The target is HmoA, a heme-degrading monooxygenase from Actinomycetes. The site in question combines a loop at the start of its chain with nearby helices, presenting a mix of charged, polar and hydrophobic side chains.

The target sequence, which may be one domain of the protein: MIEIGDLDRSAPYLARLQGSDDGQSVTLINTFVVLEGEIDKALDTWRRDSTVMRTKPGFISTQLHRSIGDSRVLTNVAVRESLTALRNAFSSEEFQSLLPLYPDGSIAYPVVVRKVAVPGVCVA

The starting design, a 69-residue minibinder: SKEELEELLKEMEKIFEEYAKKNPDKPKFVQLILDRFKRLVERAVKSEDDEDSERRVREYFMFYLNILQ

In silico complex, binder last:
Amino acid sequence: MIEIGDLDRSAPYLARLQGSDDGQSVTLINTFVVLEGEIDKALDTWRRDSTVMRTKPGFISTQLHRSIGDSRVLTNVAVRESLTALRNAFSSEEFQSLLPLYPDGSIAYPVVVRKVAVPGVCVA
Amino acid sequence: SKEELEELLKEMEKIFEEYAKKNPDKPKFVQLILDRFKRLVERAVKSEDDEDSERRVREYFMFYLNILQ
Repeated sequence: MIEIGDLDRSAPYLARLQGSDDGQSVTLINTFVVLEGEIDKALDTWRRDSTVMRTKPGFISTQLHRSIGDSRVLTNVAVRESLTALRNAFSSEEFQSLLPLYPDGSIAYPVVVRKVAVPGVCVA
Repeated sequence: SKEELEELLKEMEKIFEEYAKKNPDKPKFVQLILDRFKRLVERAVKSEDDEDSERRVREYFMFYLNILQ
């Protein structure tokens, strides 16, 4: 079963999902690590759960990435129309029922983010 | 504390029992969520005095509570 780790313990992912929704789109950046030899099972499980997520309200896009060098690290970048839509999709029975299919020892580090403007470098 | 975590587990079991009565066609989902929560409590109890483990149990408690209501 995949577990959730938090890179920022003061802002846990599950608590962030329950936060106030300002109605603007959100980006989920979810990096997860699997044990050696488990990458194919992880890819198949991601296919199944992302098939569900694509059908839930507010879906905009998703793109799975793999760390180069045949790594055990995958990063998904997904965009959804609002925090409430993300919370509802993540909380759905259909999605939650698929999480146990991830290989044992898998850990996800999801962060819900938005663009930040940095003068001279990037725009929001 | 261990006692507080055990109380949370008992409360979650009550909530799941009530949910299962209202949703008799979802026994696999109910069992899945309950098993996951039990594992979290067991890990936190074994890690007594681990503030992070206790916080995670409370986070999942609130998350599952919202799912079941």

The binder faces the site mainly with its second and third helices. All structures and outcomes here are computed predictions, plausible but never measured. Each variant is made from the running best, initially the starting design.

Is Arg36→Met favourable or unfavourable for binding?

Result: Strongly favourable, the model predicts, and the edit is carried forward. In the binder's second helix, Arg36 rests on target Met1 and hydrogen bonds to the backbone of Ile2. Methionine gives up that bond but touches both Met1 and Pro100, hydrophobic neighbours that probably suit a flexible, uncharged chain. Nearby, target Glu93 trades a salt bridge with binder Lys26 for a backbone hydrogen bond with binder Phe29.

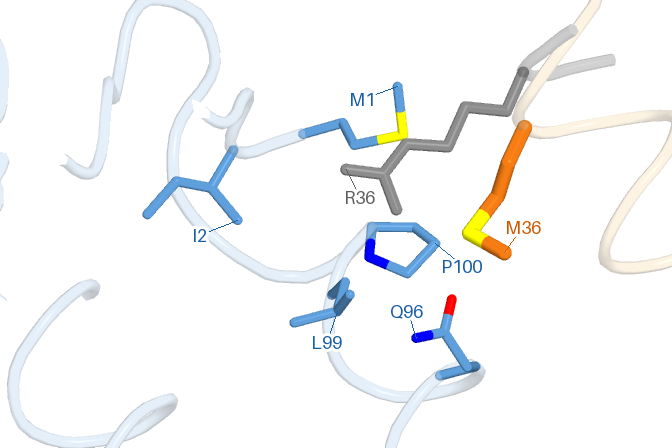
Arg36→Met, with the old side chain gray, the new one orange, and target residues including Met1, Ile2 and Pro100 blue. Here and below, any dashes link polar atoms that lie close in one sampled model; the text counts only contacts that most of the models share.

With Asp52→Glu and Arg55→Tyr, does the binder hold the target any differently?

Result: Yes, it is predicted to hold on better, and both edits stay. In the third helix, position 52 keeps its salt bridge to target Arg9. Tyr55 replaces a salt bridge to target Asp6 with a hydrogen bond and still lies against Asp6 and Arg9. Removing a positive charge beside Arg9 may help, though the two edits cannot be separated here.

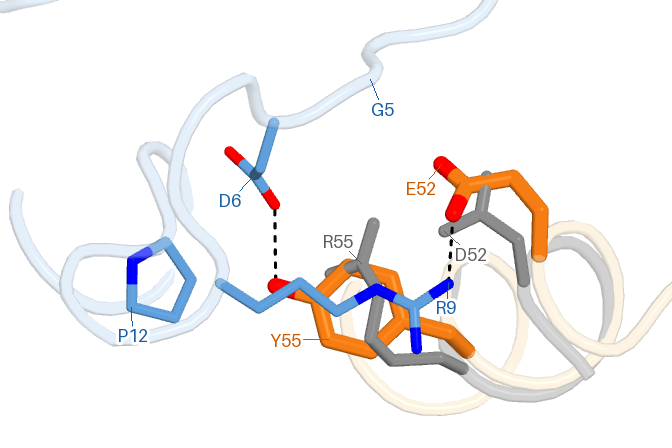
Arg55→Tyr and Asp52→Glu near target Asp6, Arg9 and Pro12.

Which binds more strongly, the running best or a variant with Leu32→Glu and Tyr55→Lys?

Result: The running best, by a wide predicted margin. The variant cannot be placed reliably on the target, so its contacts are unknown. Plausibly it suffers from putting a charge where binder Leu32 meets target Gln96 and Ser97, from returning a positive charge beside target Arg9, or from both.

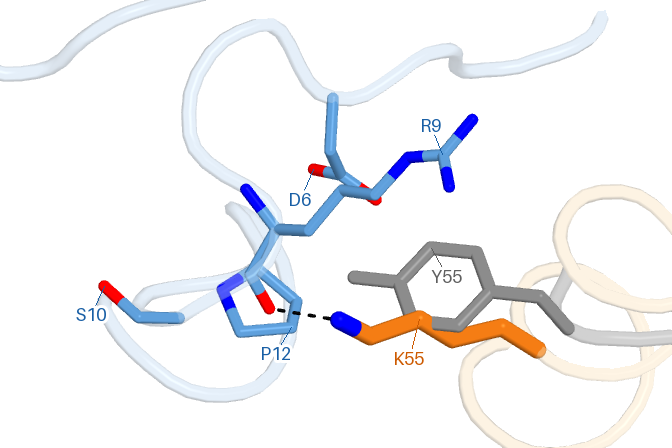
Tyr55→Lys with target Asp6, Arg9 and Pro12.

Does Glu59→Ile help or hurt binding?

Result: Neither; it looks neutral in the model, so Glu59 stays. This third-helix glutamate touches target Pro12, and isoleucine reaches Leu14 as well. The extra hydrophobic contact brings no evident benefit.

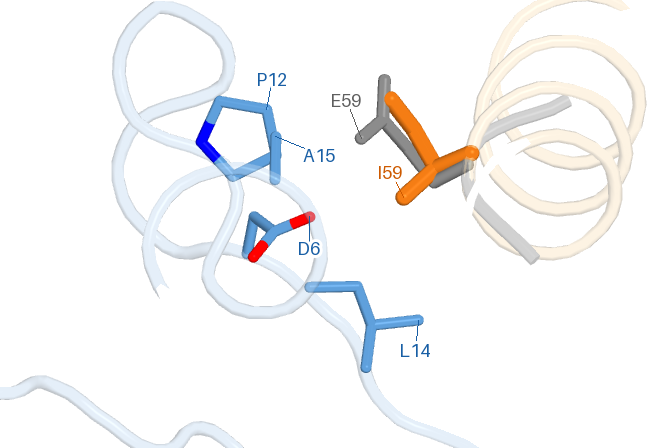
Glu59→Ile beside target Pro12 and Leu14.

If we swap in Phe29→Ser and Arg56→Tyr, does the binder's grip change?

Result: Yes, it is expected to be far weaker. No dependable bound arrangement emerges. In the running best, binder Phe29 lies against target Ser92 and Glu93, while binder Arg56 pairs with target Glu3 and touches Ile107. The edits remove both an aromatic surface and a complementary charge, and either loss could matter.

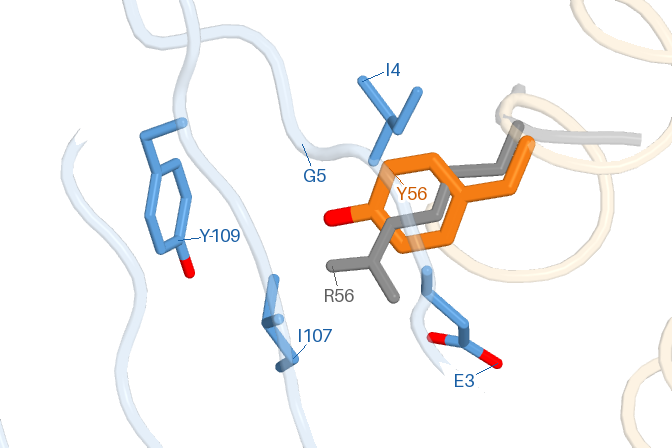
Arg56→Tyr among target Glu3, Ile4 and Ile107.

How does Phe29→Lys with Arg39→Phe rank against the running best?

Result: The running best is predicted to bind much more strongly. In the second helix, Lys29 only grazes target Ser91 and Glu93. Phe39 keeps arginine's contact with target Met1 but cannot form its salt bridge to Asp104. Farther away, binder Tyr60 loses target Ile4 and Leu14, suggesting a disturbance that spreads across the interface.

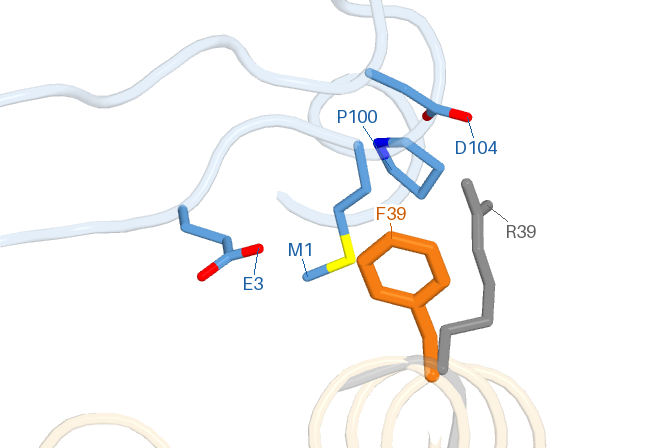
Arg39→Phe with target Met1, Pro100 and Asp104.

Is the pair Met36→Leu and Arg43→Lys favourable or unfavourable?

Result: Unfavourable for predicted binding. Binder Leu36 still touches target Met1 and Pro100 and adds Gln96, while Lys43 preserves the second helix's salt bridge to target Glu3. These local contacts do not explain the drop, although binder Arg39 loses its bridge to target Asp104, which may contribute.

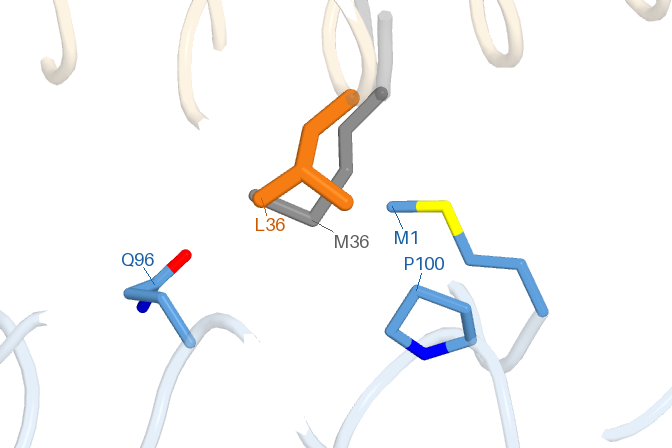
Met36→Leu near target Met1, Gln96 and Pro100.

Do Leu40→Val and Tyr55→Gln alter the binder's hold?

Result: Yes, the modelled hold weakens. Leu40, in the second helix, rests against target Glu3, whereas the shorter valine just brushes Met1. Gln55 loses tyrosine's hydrogen bond to target Asp6 and only skims Arg9 and Pro12. Both replacements seem to fill their space less well.

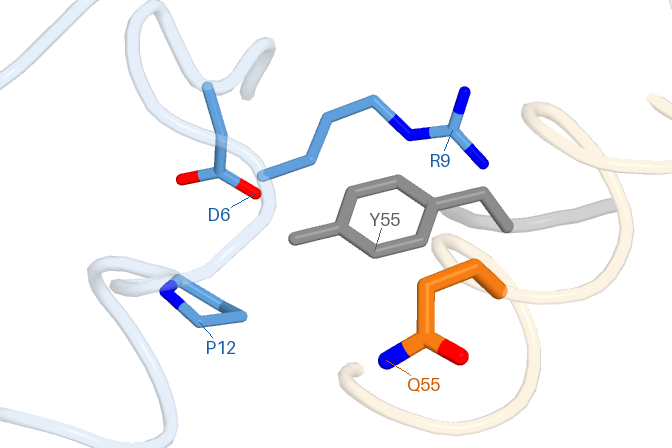
Tyr55→Gln beside target Asp6, Arg9 and Pro12.

Which is the stronger binder, the running best or a variant with Asp25→Lys and Met62→Ser?

Result: The variant is predicted to be stronger and becomes the running best. Neither binder position, 25 in a loop or 62 in the third helix, has a lasting target contact before or after. Binder Arg56 shifts its packing from target Ile107 to Glu3, but the contacts offer no clear explanation for the gain.

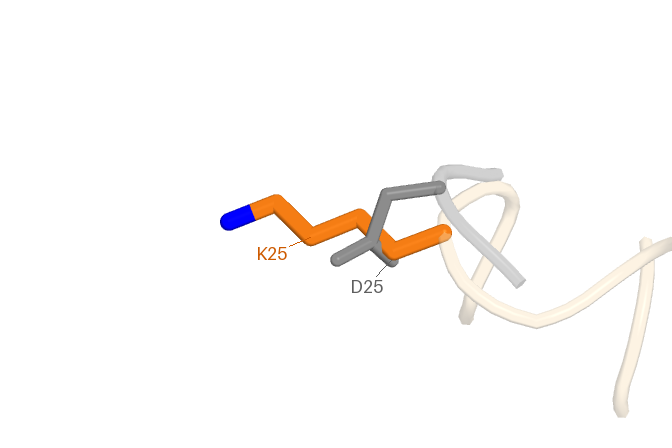
Asp25→Lys, with no target residue close enough to draw.

Does Arg39→His work for or against binding?

Result: Against it, by prediction. Histidine keeps the contact with target Met1 but loses the salt bridge to Asp104. Because this edit comes alone, it suggests that arginine's reach and charge matter here: histidine is shorter and mostly uncharged at neutral pH.

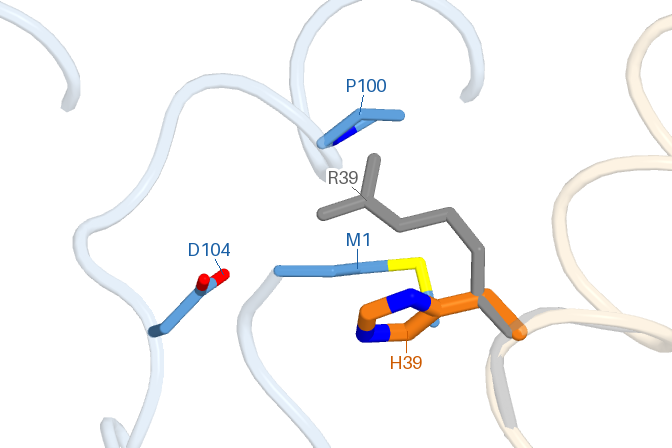
Arg39→His near target Met1, Pro100 and Asp104.

With Phe29→Ile and Phe63→Glu, does the binder hold on any differently?

Result: Yes, its computed hold is far poorer, and the model settles on no trustworthy placement. Phe63, in the third helix, normally sits against target Leu14 and Phe90, a hydrophobic patch likely to be hostile to a carboxylate. Binder Phe29 also loses the ring that meets target Glu93, so the cost may be shared.

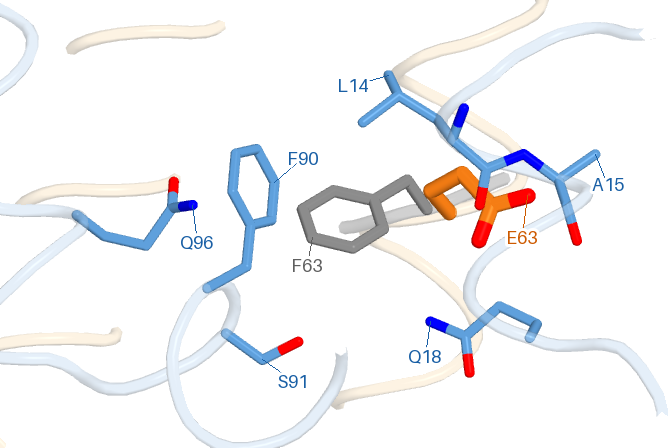
Phe63→Glu, with the variant laid onto the earlier design's pose, near target Leu14, Gln18 and Phe90.

Where does Met36→Ser with Leu40→Val stand against the running best?

Result: Far behind in predicted binding. Binder Met36 spans target Met1, Gln96 and Pro100, while little serine reaches only Met1. Val40 makes only glancing contact with target Met1 and Glu3, and the bridge from binder Arg39 to target Asp104 disappears. Shrinking both side chains probably leaves this helix face underpacked.

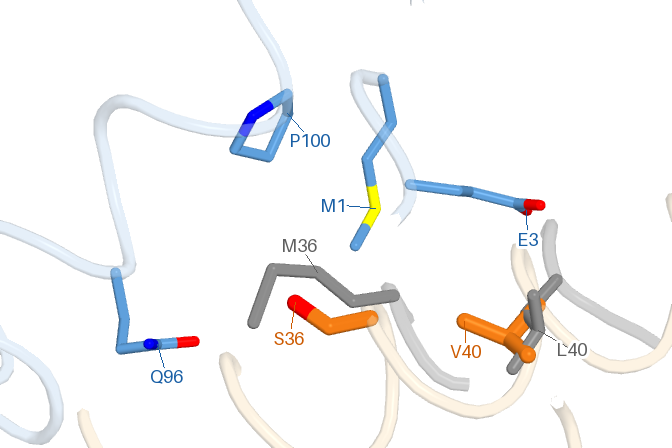
Met36→Ser and Leu40→Val with target Met1, Glu3, Gln96 and Pro100.

Are Arg39→Ser and Arg43→His together favourable or unfavourable?

Result: Strongly unfavourable in the model. Ser39 hardly reaches target Met1 and loses Asp104, while His43 offers target Glu3 a hydrogen bond in place of a salt bridge. The likely problem is that the second helix no longer supplies positive partners for these acids.

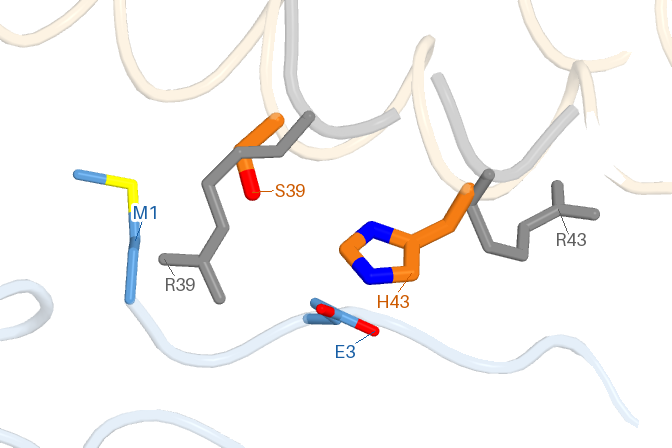
Arg39→Ser and Arg43→His, with the old binder laid onto the new pose, beside target Met1 and Glu3.

Does Leu32→Asn change how well the binder grips?

Result: Yes, the predicted grip is much weaker. Leucine lies against target Gln96 and Ser97, whereas asparagine only grazes Ser97. New contacts elsewhere, including a hydrogen bond from binder Tyr64 to target Gln96, do not compensate. Even polar target residues offer surface to pack against, and leucine seems to cover it better.

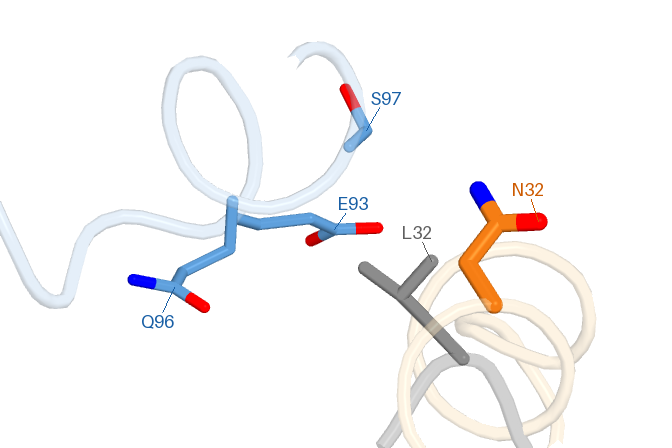
Leu32→Asn near target Glu93, Gln96 and Ser97.

Which binds more tightly, Tyr55→Glu or the running best?

Result: The running best, according to the model. Glutamate gains a salt bridge to target Arg9 but gives up tyrosine's hydrogen bond to Asp6 and its packing against both residues. A matching charge apparently does not replace what the ring and hydroxyl provide.

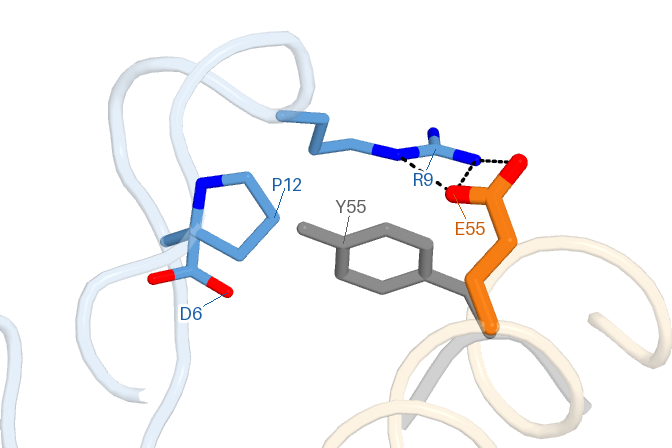
Tyr55→Glu with target Asp6, Arg9 and Pro12.

Is Tyr55→Ile good or bad for binding?

Result: Very bad for predicted binding. Isoleucine makes no sustained contact with the target, abandoning both Asp6 and Arg9. Hydrophobicity alone seems insufficient here, since this short, branched side chain has neither tyrosine's reach nor a polar tip.

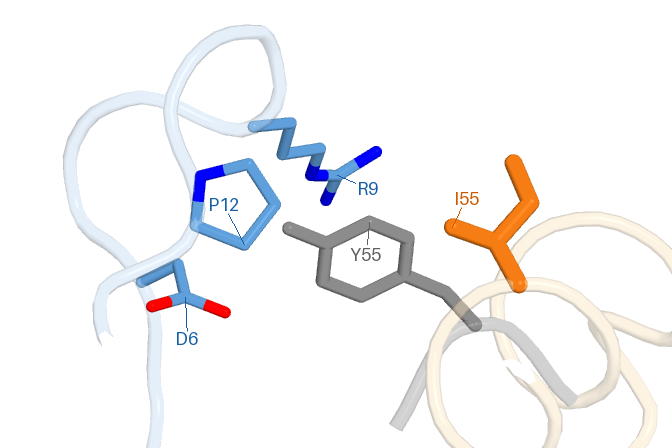
Tyr55→Ile near target Asp6, Arg9 and Pro12.

If we swap in Glu52→Leu and Arg56→Lys, is the hold any different?

Result: Yes, it is expected to loosen. Leu52 touches target Arg9 but cannot form a salt bridge. Lys56 retains the bridge to target Glu3 while losing arginine's packing there and its hydrogen bond to the Ile4 backbone. Either edit could account for the decline.

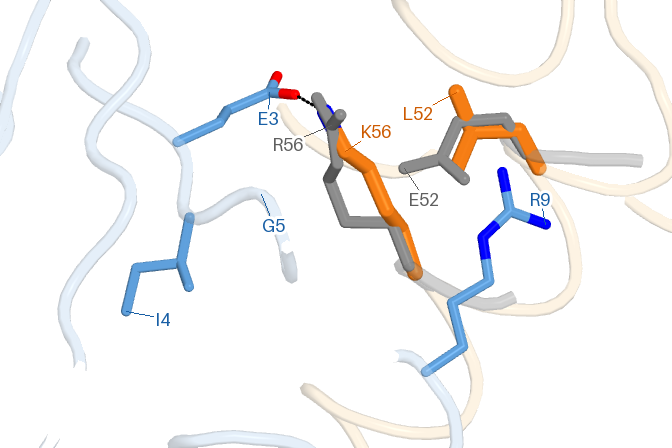
Arg56→Lys and Glu52→Leu with target Glu3, Ile4 and Arg9.

The best design overall carries Asp25→Lys, Arg36→Met, Asp52→Glu, Arg55→Tyr and Met62→Ser. Its interface is modelled with confidence, and it is predicted to bind far better than the starting design.

Its sequence: SKEELEELLKEMEKIFEEYAKKNPKKPKFVQLILDMFKRLVERAVKSEDDEESEYRVREYFSFYLNILQ

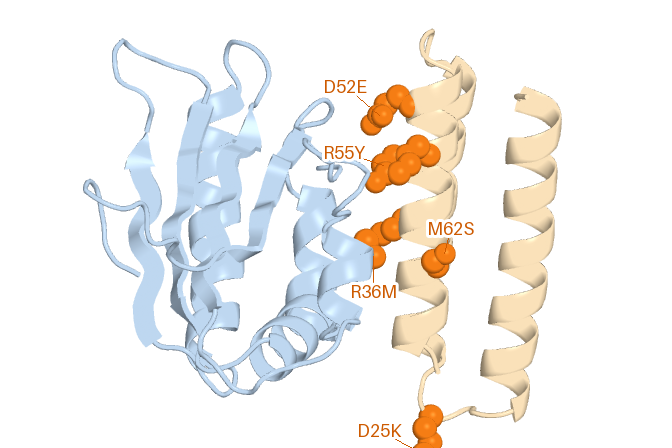
The whole final complex, with the target pale blue, the binder pale orange and the side chains that differ from the start as orange spheres.

So what does this target want from a binder? On the second helix, the predictions favour substantial hydrophobic side chains followed by long positive ones. Binder Leu32 covers target Gln96 and Ser97, and binder Met36 spans target Met1 and Pro100. Binder Arg39 and Arg43 pair with target Asp104 and Glu3, respectively. Binder Phe29 and Leu40 add packing, though the evidence for them, as for Arg43, comes only from paired edits.

On the third helix, the predictions favour Tyr55 against target Asp6 and Arg9, flanked by binder Glu52 for target Arg9 and binder Arg56 for target Glu3 and the Ile4 backbone. The binder's aromatic Tyr60 and Phe63 cover the target's hydrophobic Ile4, Leu14 and Phe90. Binder Lys25 and Ser62 are favoured as a pair, for reasons the contacts leave open.

The changes to avoid, on these predictions, are making the packing residues small or polar, removing the charges that face the target's acids, and trading Tyr55 for a side chain that offers only charge or only hydrophobicity.